The target is a nuclear transport factor 2 family protein from Enterobacteriaceae.

Target sequence: MEGALAGVVERYLTMWAGGNSGVVPGLYHPAATLYAPGHCICTGEQDIGAQLSGYRASFADSETQLHHLIVRKDPHEPIRLSLRWSLLTWHDGYGKFGAPTRKPISITGISQLELRDGLIFREYLGIDELAIWSQIVN

Starting nanobody binder, numbered sequentially: QVQLVESGGGLVQAGGSLRLSCAASGITLRYLILAWYRQDPGKQRALVARIQLNIPPIYDDSVKGRFTISRDNAKNTVHLQMNSLKPEDTAVYYCNALSREEFRFYWGQGTQVTVSS

All structures and effects on binding are computed estimates, untested by experiment.

## Mutant 1: I33W/R50L

The I33W/R50L variant is expected to bind far more weakly than the starting design. Originally, binder residues Ile33 in CDR1 and Arg50 in CDR2 both rest against target Trp90, and Arg50 forms a salt bridge with target Asp92. The mutant cannot be placed reliably. Leucine cannot supply that bridge, and tryptophan may crowd Trp90, but the two effects are not separable.

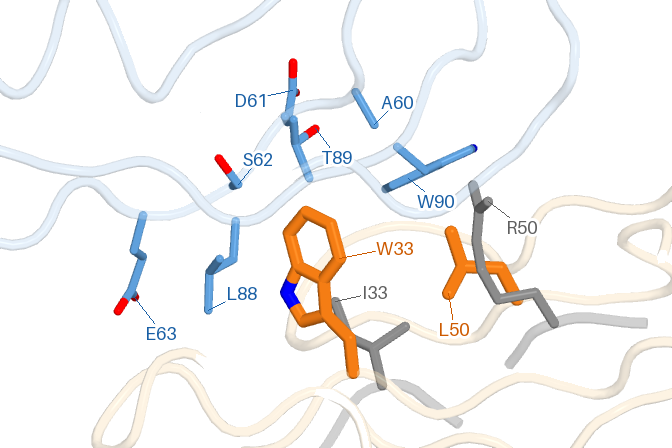
I33W/R50L near target Glu63, Leu88 and Trp90, with old side chains gray, new ones orange and target residues blue. Here and below, any dashes link polar atoms that lie close in one sampled model; some don't hold up in repeat predictions, and the text doesn't count them.

## Mutant 2: L98M/R100K

Applied to the starting design, L98M/R100K in CDR3 is predicted to benefit binding. Met98, like leucine, lies against target Leu88 and Trp90, while Lys100 preserves the salt bridge to target Glu63. The unchanged contacts do not explain the gain, although flexible methionine may fit more comfortably. This mutant becomes the running best.

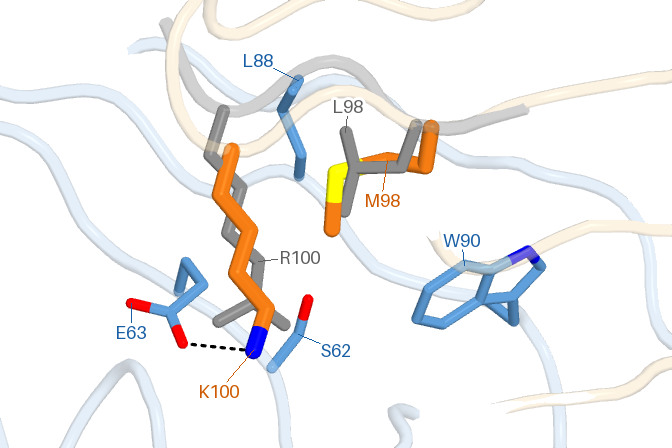
L98M/R100K beside target Glu63, Leu88 and Trp90.

## Mutant 3: R50H/R104S

The R50H/R104S variant is expected to lose much of its affinity. No dependable binding arrangement emerges. Binder Arg104 only grazed target Leu88, so suspicion falls on position 50, where short, mostly neutral histidine is a poor partner for target Asp92.

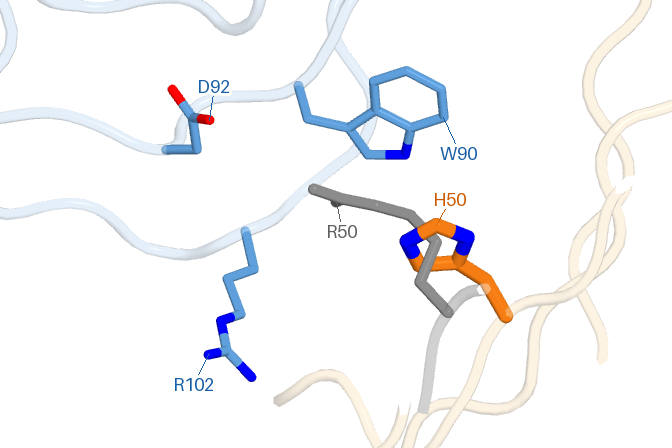
R50H with target Trp90, Asp92 and Arg102.

## Mutant 4: K100R/F103L

Where K100R/F103L is made, predicted affinity falls sharply. Binder Arg100 still pairs with target Glu63, though it packs less. In CDR3, Phe103 covered target Glu63 to Gln65 and Ser86 to Leu88, whereas leucine reaches only Gln65. These strands apparently suit a broad, flat ring.

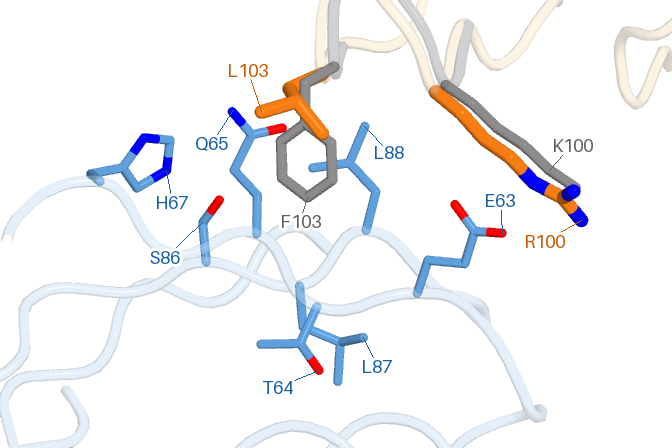
K100R/F103L with target Glu63, Gln65, Ser86 and Leu88.

## Mutant 5: F103I/F105Y

F103I/F105Y within CDR3 strongly disfavors binding in the model. Binder Phe105 had rested on target Leu88, Trp90 and Pro104, sharing Leu88 with Phe103. With both replaced, the mutant's position is uncertain, so neither substitution can be blamed individually.

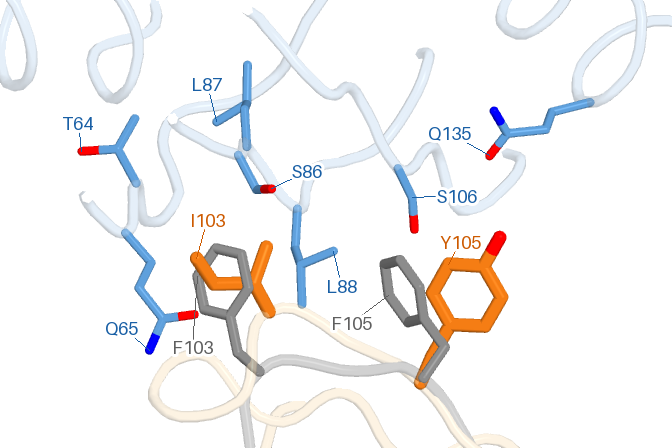
F103I/F105Y, overlaid on the running best's pose, near target Gln65, Leu88 and Ser106.

## Mutant 6: L29V/I55K

Given L29V/I55K, predicted binding rises. Neither Leu29 in CDR1 nor Ile55 in CDR2 held a steady contact. Val29 still has none, but Lys55 forms a salt bridge with Asp61 in a target loop, and binder Met98 now also touches target Glu63. The added charge pairing plausibly helps, though it is not tested alone. Both substitutions join the running best.

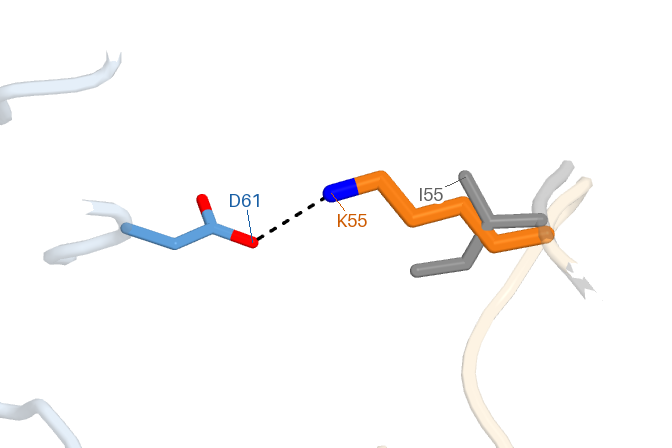
I55K beside target Asp61.

## Mutant 7: L32S/I33V/Q52R

The L32S/I33V/Q52R variant is predicted to bind more strongly than the running best. Smaller Val33 stays against target Trp90, and binder positions 32 and 52 make no lasting contact before or after. Binder Arg50 gains a hydrogen bond to the backbone of target Arg102, suggesting an indirect adjustment that cannot be assigned to one substitution. All three are carried forward.

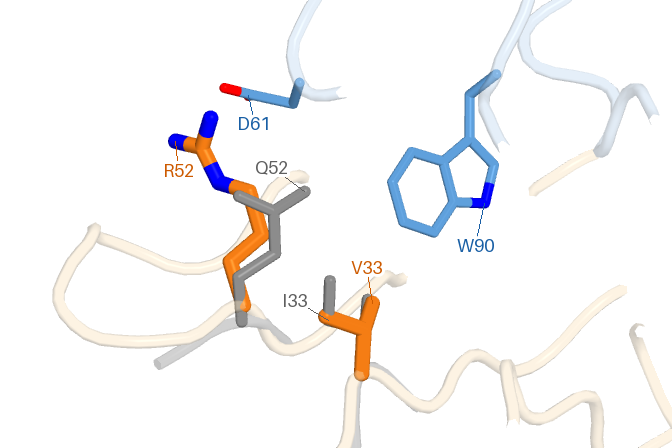
I33V and Q52R near target Asp61 and Trp90.

## Mutant 8: R50F/R104K

Applied to the running best, R50F/R104K is predicted to be highly detrimental. Binder Phe50 keeps the contact with target Trp90 but loses the Asp92 salt bridge and the Arg102 backbone bond. Lys104, like arginine, merely brushes target Leu88. Although binder Arg52 picks up target Asp61, nonpolar packing at position 50 seems insufficient.

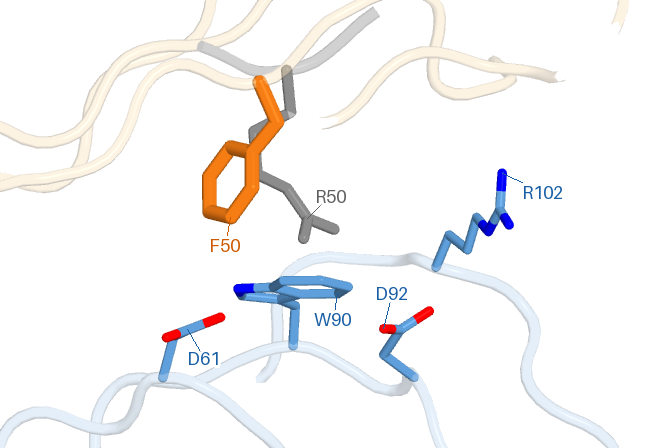
R50F with target Asp61, Trp90, Asp92 and Arg102.

## Mutant 9: F103S/F105Y

The F103S/F105Y variant is expected to lose affinity. Binder Tyr105 retains phenylalanine's packing and adds hydrogen bonds to the backbone of target Thr89 and Ile105. Ser103, however, exchanges a whole patch of packing for a hydrogen bond to target Gln65. The polar gains probably cannot repay that lost coverage.

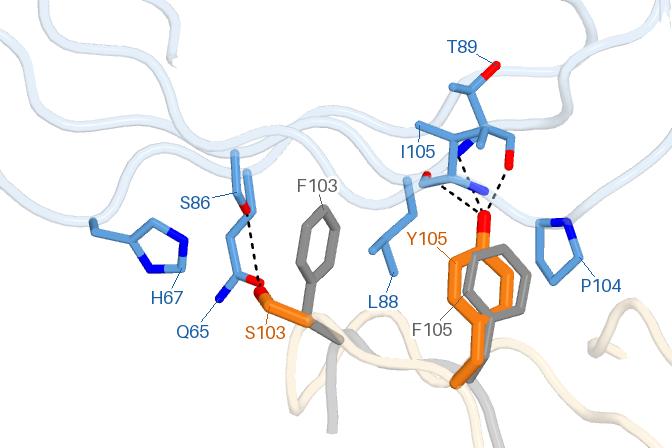
F103S/F105Y with target Gln65, Leu88, Thr89 and Ile105.

## Mutant 10: I58N/F103K/F105V

Where I58N/F103K/F105V is made, modeled affinity drops steeply. In CDR2, Asn58 hydrogen-bonds to target Arg102, which isoleucine scarcely reached. But Lys103 engages only target Gln65, Val105 only target Pro104, and binder Lys55 loses its salt bridge. Removing both rings from target Leu88 is the likely main cost.

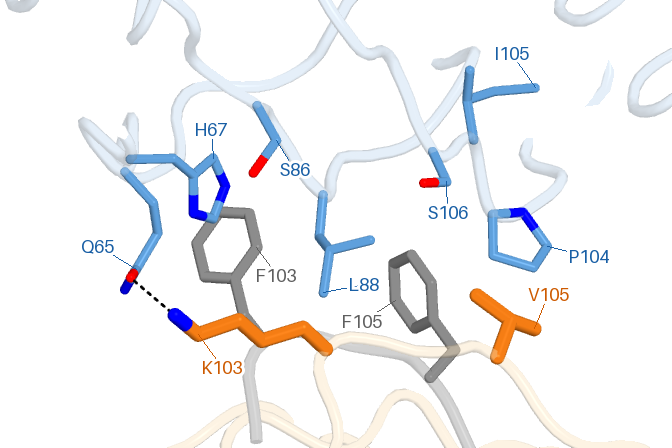
F103K/F105V with target Gln65, Leu88 and Pro104.

## Mutant 11: V33T/F105H

V33T/F105H is computed to disfavor binding heavily. Binder Thr33 still meets target Trp90. His105 keeps most of phenylalanine's contacts, trading packing against target Ile105 for backbone hydrogen bonds to it and Thr89. These modest changes hardly explain so large a loss, though both substitutions bring polar atoms to a hydrophobic surface.

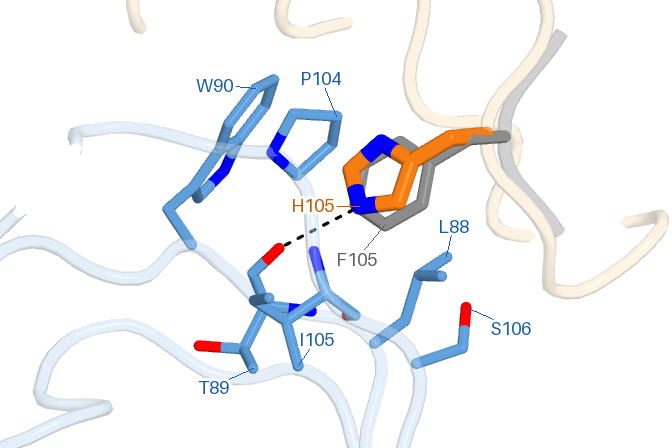
F105H with target Leu88, Thr89, Trp90, Pro104 and Ile105.

## Mutant 12: I58T/R104G/F105Y

Given I58T/R104G/F105Y, predicted binding declines markedly. Binder positions 58 and 104 remain peripheral. Tyr105 bonds to the backbone of target Thr89 but leaves Ile105, and binder Arg50 loses its backbone bond. Glycine may also loosen CDR3 between its aromatic residues, an effect the contacts cannot establish.

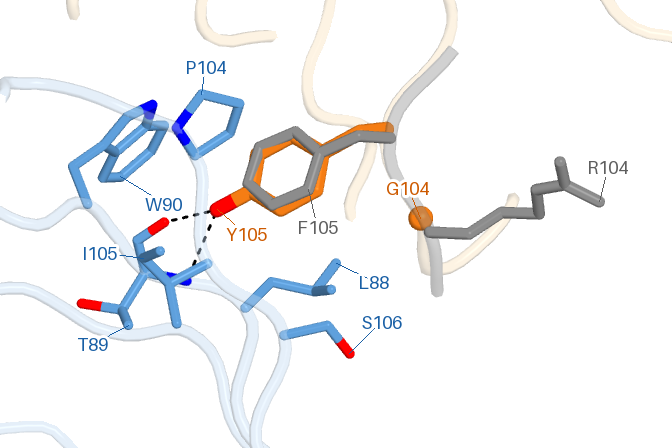
R104G/F105Y near target Leu88, Thr89, Trp90 and Ile105.

## Mutant 13: R52L/K55T/F103W

The R52L/K55T/F103W variant is expected to bind on par with the running best, which is retained. Binder Trp103 covers nearly the same patch as phenylalanine and hydrogen-bonds to target Ser86. Leu52, like arginine, has no stable partner, and Thr55 gives up the bridge to target Asp61. Either that bridge matters little or tryptophan offsets its loss.

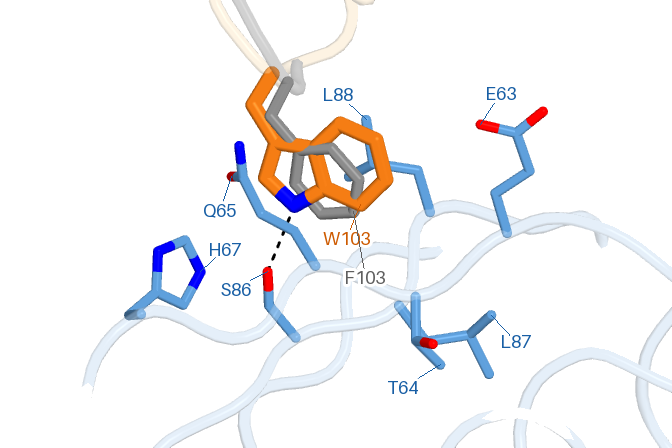
F103W with target Glu63, Gln65, Ser86 and Leu88.

## Mutant 14: I58P/F105K

Applied to the running best, I58P/F105K is predicted to harm binding severely. Binder Lys105 hydrogen-bonds to target Gln135 and the Pro104 backbone, but abandons Leu88, Trp90 and Ile105. Pro58 loses only marginal contacts, although it might distort CDR2. New salt bridges from binder Arg52 to target Asp61 and Glu63 apparently cannot compensate.

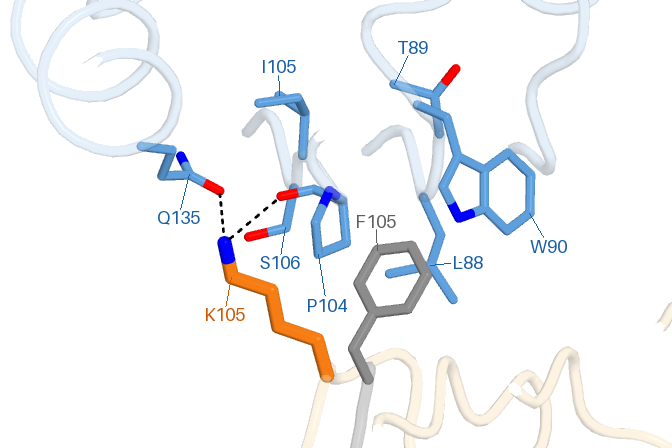
F105K with target Leu88, Trp90, Pro104 and Gln135.

## Mutant 15: I58T/S99D/F103I

The I58T/S99D/F103I variant is expected to bind less tightly. Binder Thr58 and, in CDR3, Asp99 stay at the fringe, like their predecessors. Ile103 touches target His67 and Leu88, and its backbone bonds to Ser106, but it vacates most of phenylalanine's patch. A branched side chain again seems a poor stand-in for the ring.

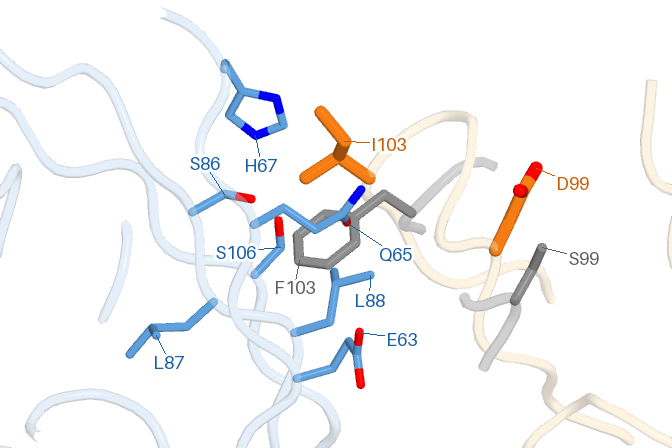
S99D/F103I near target Glu63, His67, Leu88 and Ser106.

## Mutant 16: R50K/K100R

Where R50K/K100R is made, predicted affinity slips. Binder Lys50 keeps target Trp90 and Asp92 and adds a bridge to Asp61, but lacks the Arg102 backbone bond. Arg100 matches lysine's contacts with target Glu63. The loss is milder than in the other position 50 mutants, suggesting that positive charge supplies part of what arginine offers.

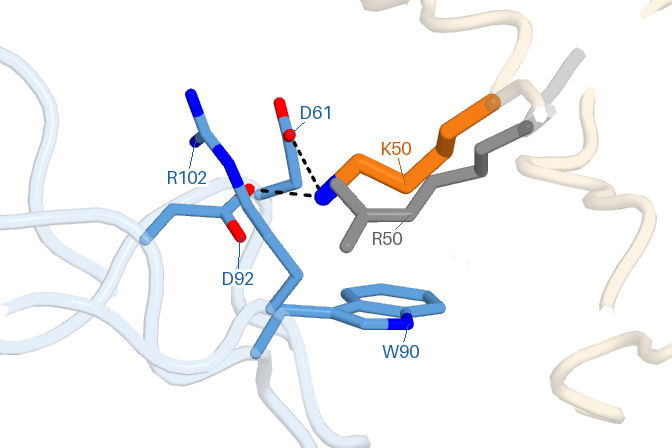
R50K with target Asp61, Trp90, Asp92 and Arg102.

## Mutant 17: R52K/F103L

R52K/F103L disfavors binding in the prediction. Binder Lys52 gains a salt bridge to target Asp61, but Leu103 retains only target Gln65 and Leu88 from phenylalanine's patch. An extra charge pair appears not to replace aromatic packing.

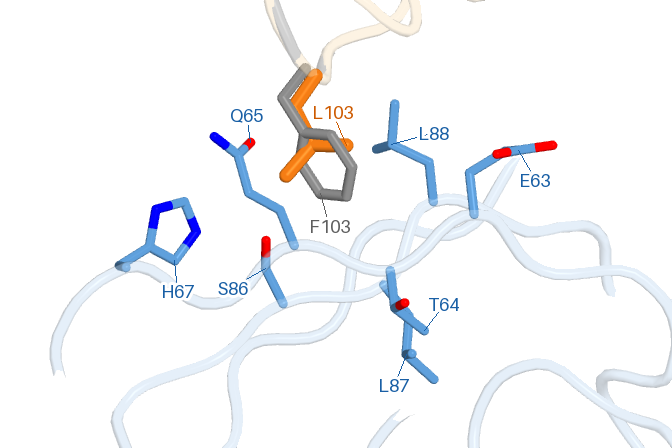
F103L with target Gln65, Ser86, Leu87 and Leu88.

## What the target favors

The overall best is mutant 7, which carries L29V/L32S/I33V/Q52R/I55K/L98M/R100K. It has a confidently modeled interface and is predicted to bind far better than the starting design.

Final sequence: QVQLVESGGGLVQAGGSLRLSCAASGITVRYSVLAWYRQDPGKQRALVARIRLNKPPIYDDSVKGRFTISRDNAKNTVHLQMNSLKPEDTAVYYCNAMSKEEFRFYWGQGTQVTVSS

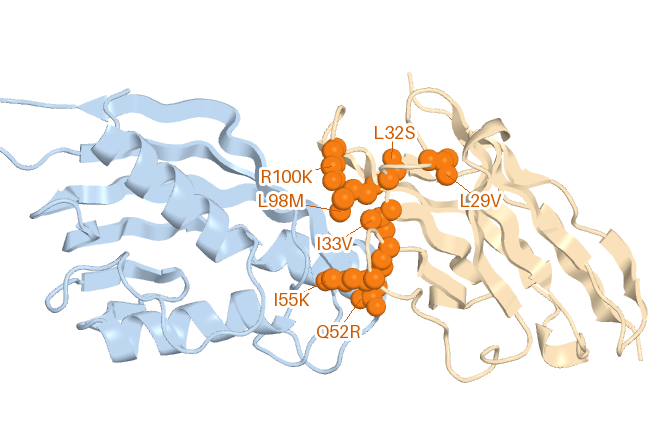
The final complex, with the target pale blue, the binder pale orange and substituted side chains as orange spheres.

The predictions favor hydrophobic cover over the target's strands around Leu88, Trp90 and Pro104. Binder position 103 suits a large aromatic residue, phenylalanine or possibly tryptophan, and position 105 does best with phenylalanine. Val33 and Met98 complete the packing on Trp90.

Around this core, the models favor positive charges facing the target's acidic residues: Arg50 at Asp92, Lys100 at Glu63 and, less critically, Lys55 at Asp61. Binder framework residues Tyr37, Gln44, Leu47 and Trp107 contact target Arg102 to Pro104, Val137 and Asn138, but are never varied.

The predictions argue against replacing Arg50, especially with an uncharged residue, and against aliphatic or polar replacements for either CDR3 phenylalanine. Since substitutions are always tested together, these preferences are inferences, but added hydrogen bonds and salt bridges repeatedly fail to make up for lost aromatic packing.